The target was a sortase from an unclassified Chloroflexota bacterium, possibly a single domain of the full protein.

Target sequence: MDTFIENLKNGNAGQVVGVYVEDVLSLRVVQQPSSDAAYVSSVPNTATYFAMVRNITGNTGLLAHNYLAGAYFFNLRSGQSVTLIYGDGTTDEYVVSYAEEFQALSPNSPTSNFVNLGSGETLSSTDLFYRVYSGGTRTTFQTCIAQGNEDSWGRLFVIAPLE

Starting binder, a 92-residue minibinder: NEEEEEEEEEIREEREFGGFNFQMIQAVVAALMFAKRSADDDDEEAEELYKLVKKQMRASVKNAREQLPSLKNKRVKKKMKKMLDEVDDLLD

Here is the predicted structure of the unmutated complex.
């Protein structure tokens, strides 16, 4: 981990530059450009910091394509320690608590409703955002769930509260 | 060959958009609508936040529209244009 941290440092104490979970993932974290609030990096082994989650909730959202670094998110399990690495090399610790999967009912609509695949509950997109990103201090991992030829079929969220 | 290269690009565009992640636009719109709901409660801090998020979303829509002509996958291009039109309506 120490070599991993040294390779990621950029001197910016306020910026998340990496995320580490032992035996599961070691990812560089990049920032979204100000011109693209929906940006997700196409670089392997890289997660993207969700700027609007930070701005709206104060919490951390980490994004990755499900065929790149997001594939690792499916391997996160309750009780695993999540280390956020900042640009000055300092760290914060979170602990994976649970994961939730949702189906988008209108994959082509910006205001799609979603069905929680575990409970069968239907949520608006706004209520889903609140559910997974708001509340107590946390890091949330988000990636896509593809099914058939619909790459935007669903969502995986993994919730890791502050330790 | 050219036909195989174009097909591969169209498959790539379905799966990966540098700046056009379709699911991410939905997530960003959800964030915008949440910020708007919070601002409607006469909270000055929430109103300032909503203005910031709205400005960022407008910039993102402009950027996405500028990239539409470069997309090879007509299905993805059509879907994205329709989604961006709907987002513009929300930003009014």
């Amino acid at each position: 981990m120490d070599t991993f941290i040294e390779n990621l440092k950029n001197g910016n104490a306020g910026q998340v530059v990496g995320v580490y979970v032992e035996d599961v993932l070691s990812l560089r974290v990049v920032q979204q450009p100000s011109s693209d609030a929906a940006y997700v990096s196409s670089v392997p082994n890289t997660a993207t910091y969700f700027a609007m989650v930070r701005n709206i909730t104060g919490n951390t959202g980490l994004l990755a394509h499900n065929y790149l670094a997001g594939a690792y998110f499916f391997n996160l399990r309750s009780g695993q320690s999540v280390t956020l690495i900042y640009g000055d090399g300092t760290t914060d610790e979170y602990v994976v608590s649970y994961a939730e999967e949702f189906q988008a009912l209108s994959p082509n609509s910006p205001t799609s409703n979603f069905v929680n695949l575990g409970s069968g509950e239907t949520l608006s997109s706004t209520d889903l955002f609140y559910r997974v990103y708001s509340g107590g201090t946390r890091t949330t991992f988000q990636t896509c769930i593809a099914q058939g030829n619909e790459d935007s079929w669903g969502r995986l969220f993994v919730i890791a509260p502050l330790e | 060959n050219e036909e195989e290269e174009e097909e591969e690009e169209e498959i790539r565009e379905e799966r990966e958009f540098g700046g056009f992640n379709f699911q991410m636009i939905q997530a960003v719109v959800a964030a915008l609508m949440f910020a708007k709901r919070s601002a409607d409660d006469d909270d000055e801090e929430a109103e300032e936040l909503y203005k910031l998020v709205k400005k960022q979303m407008r910039a993102s829509v402009k950027n996405a529209r500028e990239q539409l002509p470069s997309l090879k996958n007509k299905r993805v291009k059509k879907k994205m244009k329709k989604m961006l039109d709907e987002v513009d309506d929300l930003l009014d």

The target's site comprised a hydrophobic patch around Phe50, Met52, Ile56 and Phe129, strand residues including Leu63, Cys144 and Arg155, and loops bearing Ala37, Pro110 and Asp151. All structures and binding outcomes here came from prediction, and none from measurement. Below, substituted residues belong to the binder and their contact partners to the target. Each step was compared with the incumbent, the best design up to that point.

## Step 1: positions 15, 23, 31, 56

In p.Arg15Trp + p.Gln23His + p.Ala31Ile + p.Gln56Thr, the outgoing Arg15 had rested on Tyr67, Gln23 had hydrogen-bonded to the Asp151 backbone, Ala31 had touched Met52 and Phe129, and Gln56 had grazed Met52 and Asn55. The set was expected to reduce affinity. Trp15, Ile31 and Thr56 added contacts, but His23 lost the backbone bond, one possible cause.

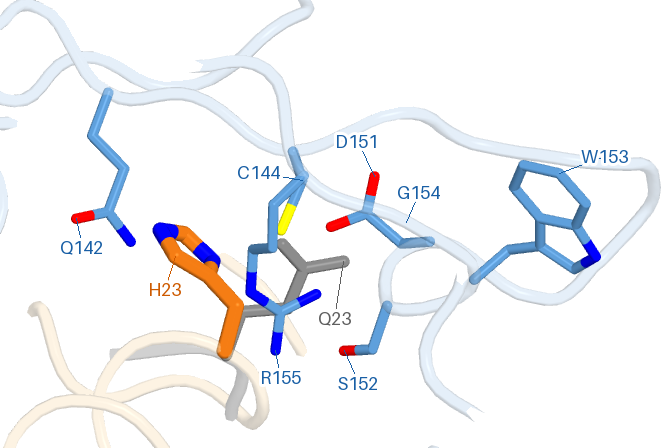
p.Gln23His near Cys144, Asp151 and Arg155, with the old side chain gray, the new one orange and target residues blue. Each close-up shows one of several predicted models, with close polar atoms joined by dashes; some don't hold up in repeat predictions, and the text doesn't count them.

## Step 2: position 26

p.Gln26Glu replaced a helix 2 glutamine that hydrogen-bonded to Arg155 and the backbone of Ser106, Pro107 and Ser109. Affinity was expected to stay about level. Glu26 formed a salt bridge with Arg155 and reached Phe114, perhaps just offsetting the lost backbone bonds.

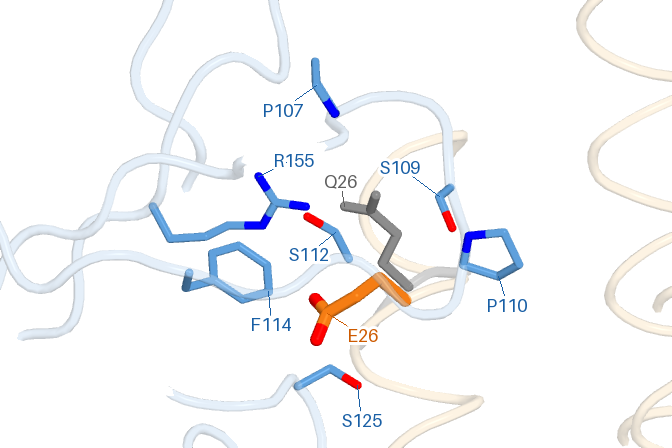
p.Gln26Glu with Pro110, Phe114 and Arg155.

## Step 3: positions 15, 23, 53, 87

Before p.Arg15Pro + p.Gln23Asp + p.Val53Ile + p.Val87Gly, Arg15 lay on Tyr67, Gln23 bonded to the Asp151 backbone, Val53 touched Met52 and Ile56, and Val87 covered Pro110. The variant was expected to be a much weaker binder. Asp23 traded that bond for a salt bridge to Arg155, and Gly87 nearly let go of Pro110. Proline and glycine may also have destabilized their helices.

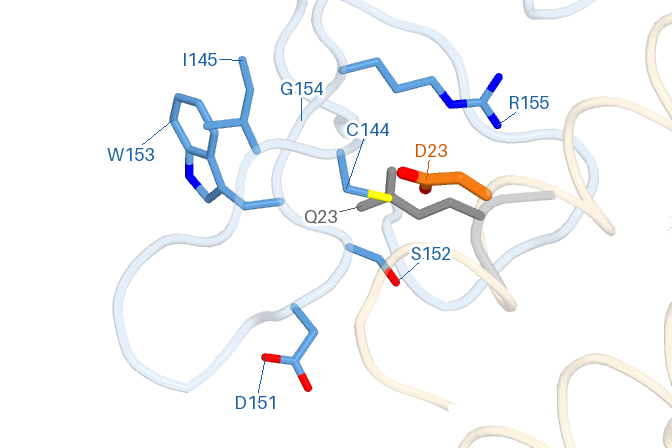
p.Gln23Asp beside Cys144, Asp151 and Arg155.

## Step 4: positions 30, 57

p.Ala30His + p.Met57Val altered an alanine against Ser125 and a methionine that only brushed Met52. The pair was expected to leave affinity essentially unchanged. His30 reached Phe114 and Phe129, and Val57 settled against Met52, without evident benefit.

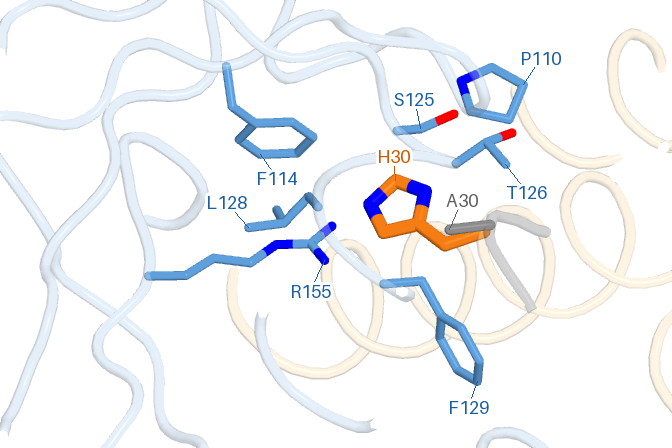
p.Ala30His among Phe114, Ser125 and Phe129.

## Step 5: position 27

p.Ala27Thr changed a helix 2 residue resting on Phe50. It was expected to enhance affinity and became the incumbent. Thr27 kept Phe50 and hydrogen-bonded to Gln142 and Arg155, so a small hydroxyl-bearing side chain probably suited this boundary between nonpolar and polar surfaces.

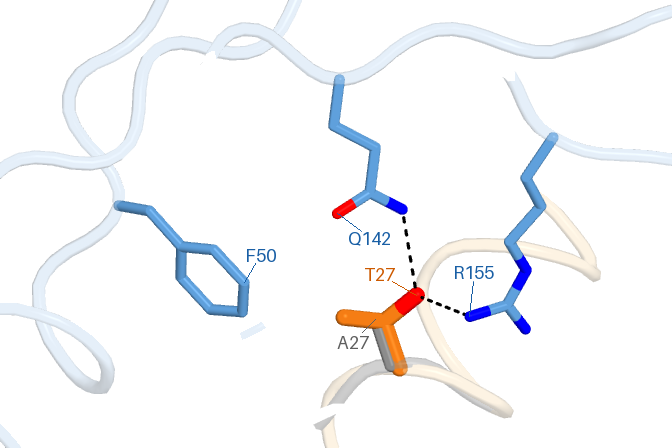
p.Ala27Thr with Phe50, Gln142 and Arg155.

## Step 6: positions 26, 60

p.Gln26Phe + p.Ser60Val removed Gln26, bonded to Arg155 and the loop preceding Pro110, and Ser60, bonded to the Ala37 backbone. This design was expected to be a weaker binder. Phe26 retained only Pro110, while Val60 lay along Asp36, Ala37 and Ala38. Losing hydrogen bonds with no compensating salt bridge was a plausible cause.

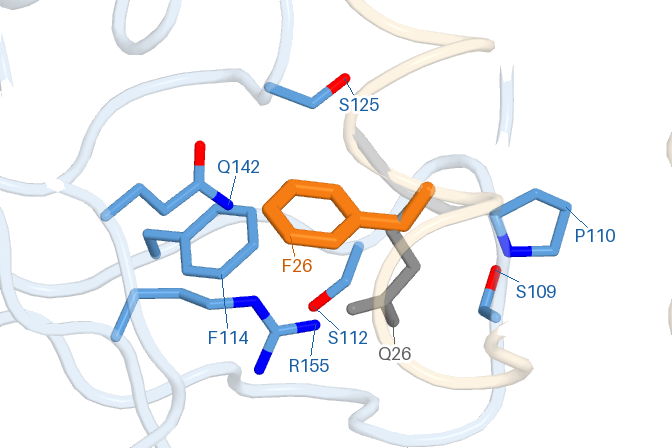
p.Gln26Phe near Ser109, Pro110 and Arg155.

## Step 7: position 15

p.Arg15Tyr exchanged the helix 1 arginine lying on Tyr67. The substitution was expected to reduce affinity. Tyr15 touched both Tyr67 and Asp151, but a positive charge probably suited the acidic neighborhood better than a ring.

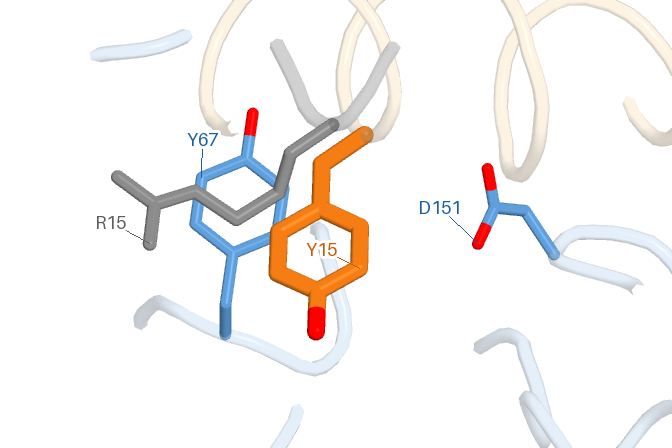
p.Arg15Tyr beside Tyr67 and Asp151.

## Step 8: positions 26, 34, 38, 53

Next came p.Gln26Glu + p.Phe34Ile + p.Ser38Arg + p.Val53Tyr. Gln26 still held its hydrogen bonds, Phe34 touched Ile56, Thr126, Phe129 and Tyr130, Ser38 had no lasting partner, and Val53 met Met52 and Ile56.

The combination was expected to be a stronger binder and was carried forward whole. Glu26 paired with Arg155, Ile34 kept all but Ile56, Arg38 bonded to the Ile56 backbone, and Tyr53 bonded to Asn55. Elsewhere, binder Arg15 gained a salt bridge to Asp151. Since Glu26 alone had been neutral, the new bonds at the patch's rim may have mattered, though neither was isolated.

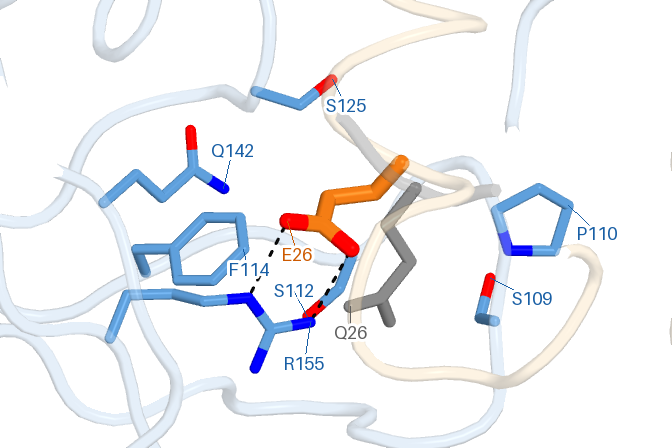
p.Gln26Glu with Pro110, Phe114 and Arg155.

## Step 9: positions 20, 34

p.Phe20Tyr + p.Ile34Val involved a loop phenylalanine on Ala38 and the isoleucine against Thr126, Phe129 and Tyr130. Together they were expected to reduce affinity. Tyr20 bonded to Asp36, but the shorter Val34 lost Thr126, and binder Gln23 lost hydrogen bonds to His65 and Asn66. Either loss could have contributed.

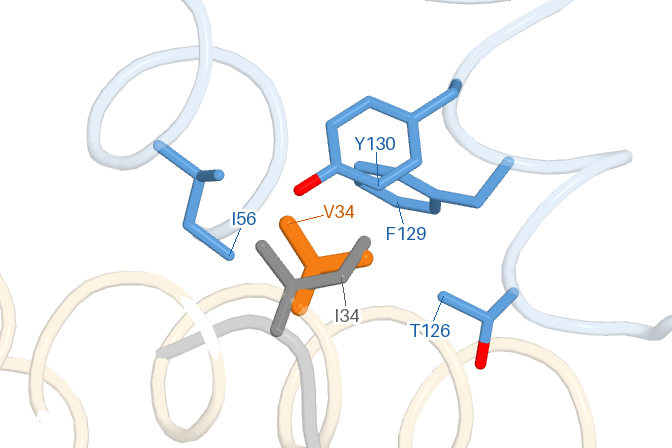
p.Ile34Val facing Thr126, Phe129 and Tyr130.

## Step 10: position 22

p.Phe22Pro replaced a loop residue that leaned on Asn108 and bonded through its backbone to Arg155. The variant was expected to be a comparable binder. Pro22 made only glancing contact, suggesting that the ring was dispensable.

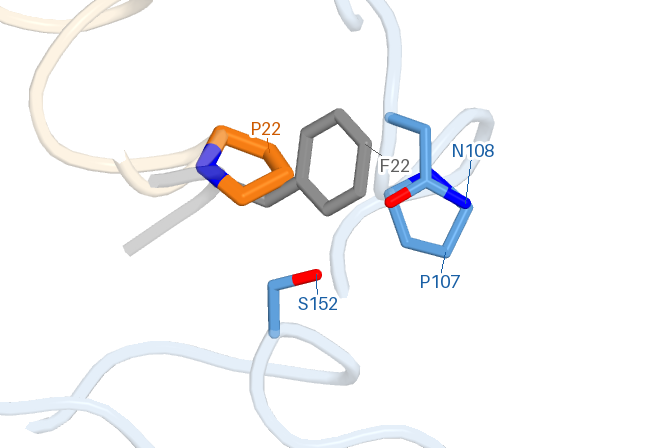
p.Phe22Pro near Pro107, Asn108 and Ser152.

## Step 11: position 24

p.Met24Phe changed the loop methionine lying among Ala38, Val40, Phe50 and Leu63. Expected to enhance affinity, it took over as incumbent. Phe24 kept Val40 and Leu63 and reached Ala64, His65, Gln142 and Thr143. The rigid ring probably filled this pocket over the strands more completely.

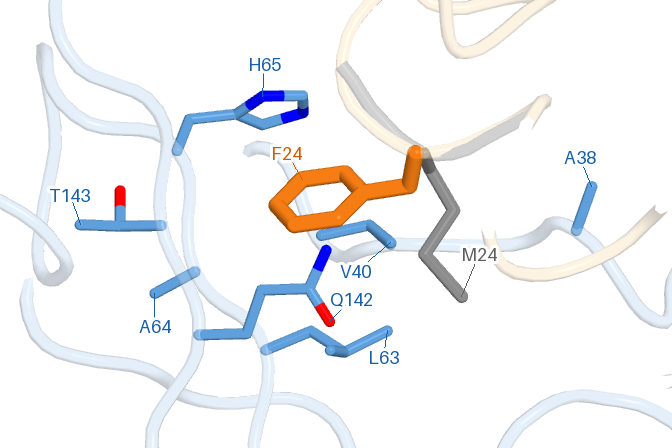
p.Met24Phe among Val40, Leu63, His65 and Thr143.

## Step 12: positions 23, 26

In p.Gln23Glu + p.Glu26Arg, the original Gln23 had bonded to His65, Asn66 and the Asp151 backbone, and Glu26 had paired with Arg155. The result was expected to be a weaker binder. Glu23 gave up those bonds for a salt bridge to Arg155. Arg26 found backbone partners in Pro107 and Ser152 but brought positive charge close to Arg155. Both repulsion and lost bonds were plausible causes.

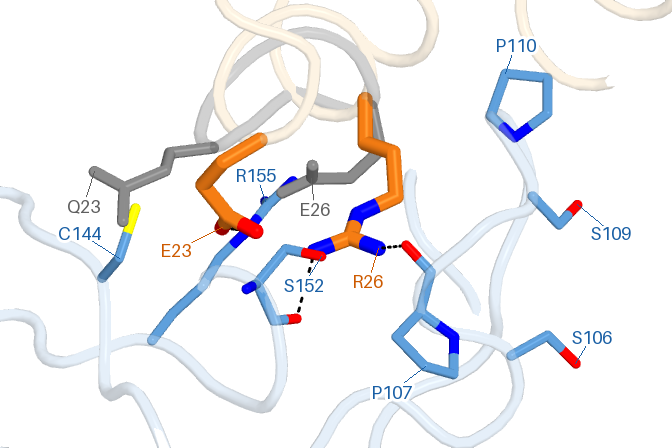
p.Gln23Glu + p.Glu26Arg around Pro110, Cys144 and Arg155.

## Step 13: position 28

p.Val28Ile lengthened a helix 2 side chain touching Ala37, Ala38 and Phe50. It was expected to make little difference to affinity. Ile28 had the same partners, so the extra carbon apparently found nothing new.

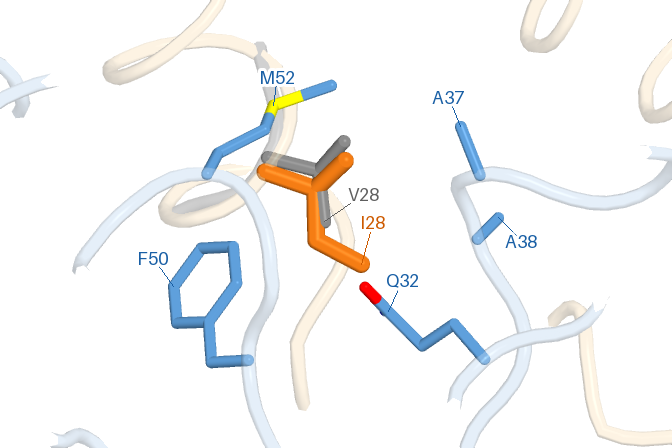
p.Val28Ile against Ala37, Ala38 and Phe50.

## Step 14: positions 35, 60

p.Ala35Ile + p.Ser60Leu replaced an alanine with no persistent contact and a serine bonded to Asp36. The pair was expected to enhance affinity, and both were retained. Ile35 covered Met52 and Ile56, and binder Ile34 regained Ile56, whereas Leu60 only skimmed Asp36 and Ala38. Fuller burial of the hydrophobic patch seemed the likelier explanation, although neither substitution was tried alone.

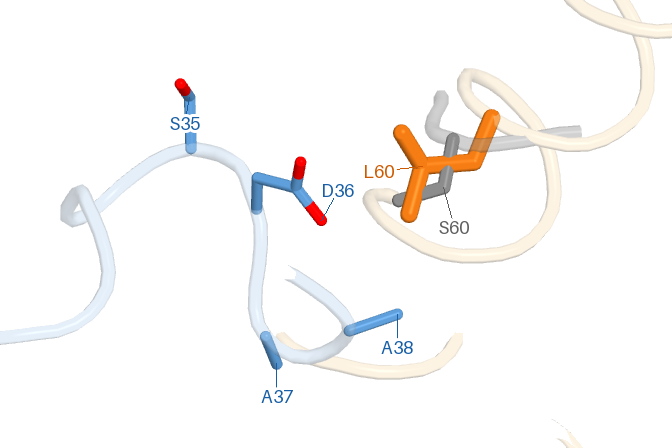
p.Ser60Leu beside Asp36, Ala37 and Ala38.

## Step 15: positions 15, 22, 53, 83

Before p.Arg15Tyr + p.Phe22Tyr + p.Tyr53Met + p.Met83Ser, Arg15 paired with Asp151, Phe22 touched Asn108, Tyr53 bonded to Asn55, and Met83 spanned Asn108 to Pro110. These changes were expected to reduce affinity sharply. Tyr15 and Tyr22 hydrogen-bonded to Asp151 and Asn108, respectively, but the salt bridge disappeared, Met53 kept only Met52, and Ser83 scarcely reached the target. Tyr15 had already been unfavorable alone, and the other losses probably compounded it.

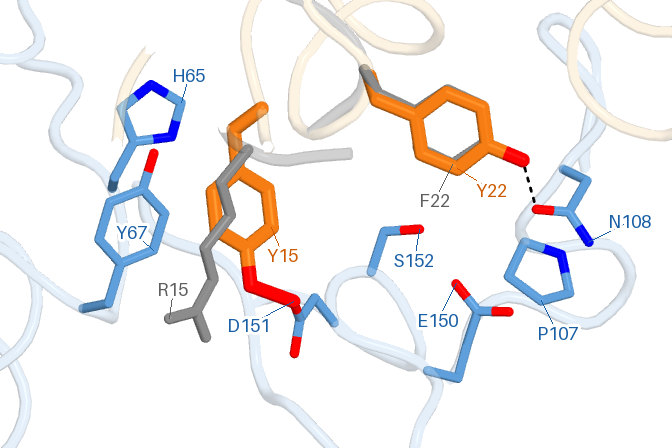
p.Arg15Tyr + p.Phe22Tyr near Tyr67, Asn108 and Asp151.

## Step 16: position 1

p.Asn1Ser altered the N-terminal residue, which had no stable target contact. Affinity was expected to remain much the same, and Ser1 likewise stayed clear of the interface.

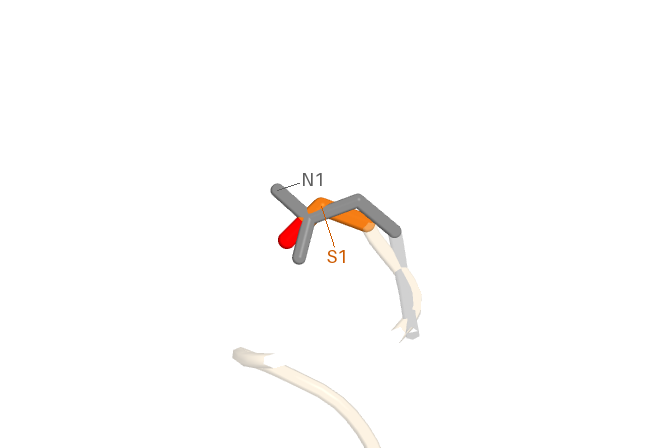
p.Asn1Ser, with no target residue close enough to draw.

## Step 17: position 11

p.Ile11Lys replaced a helix 1 isoleucine against Asn149. It was expected to be neutral for affinity. Lys11 kept Asn149 and added a salt bridge to Asp151, which perhaps offered little because binder Arg15 already paired there.

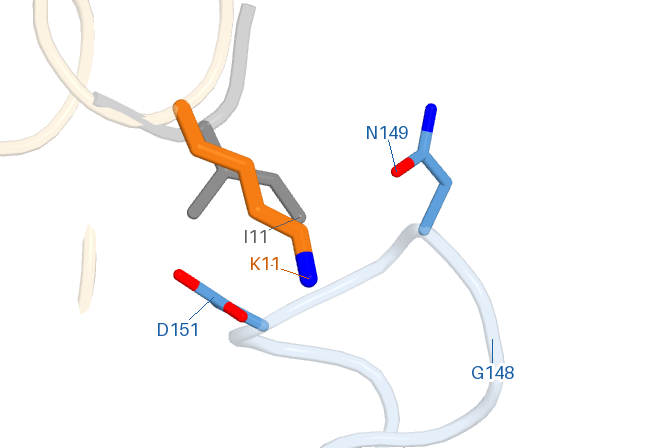
p.Ile11Lys beside Asn149 and Asp151.

## The best design

The incumbent from step 14 was best overall and was expected to be a much stronger binder than the start, with a confidently predicted interface. It carried p.Met24Phe + p.Gln26Glu + p.Ala27Thr + p.Phe34Ile + p.Ala35Ile + p.Ser38Arg + p.Val53Tyr + p.Ser60Leu.

Final sequence: NEEEEEEEEEIREEREFGGFNFQFIETVVAALMIIKRRADDDDEEAEELYKLYKKQMRALVKNAREQLPSLKNKRVKKKMKKMLDEVDDLLD

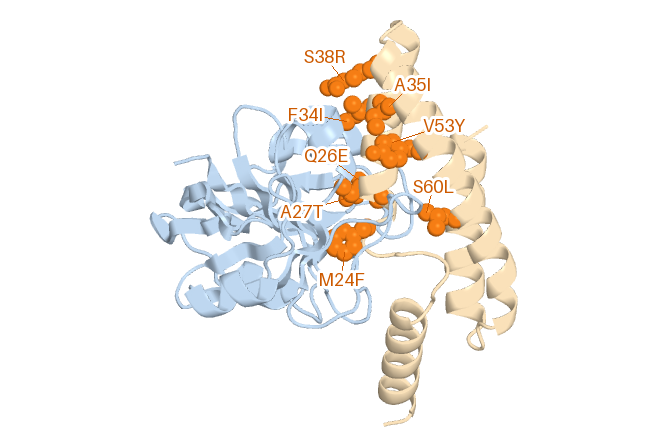
The final complex, with the target pale blue, the binder pale orange and side chains differing from the start as orange spheres.

## What the predictions favored

The clearest preferences, each isolated, were for binder Phe24 in the pocket by target Leu63, binder Thr27 between target Phe50 and Gln142, and arginine over tyrosine at binder position 15, near target Asp151.

Evidence from combinations favored branched hydrophobic residues at binder positions 34 and 35, over target Met52, Ile56 and Phe129, with hydrogen-bonding Arg38 and Tyr53 of the binder at the rim. Binder position 26 accepted glutamine or glutamate facing target Arg155. Every design that replaced binder Gln23 fared worse, though always with other changes, suggesting that its neutral amide was worth keeping.

The predictions cautioned against aromatic or positive residues at binder position 26, proline or glycine in the contacting helices, and shrinking binder Met83 or Val87 over target Pro110, all likewise seen only in combinations. Extra contacts alone, as with binder His30 or Lys11, did not ensure better predicted affinity.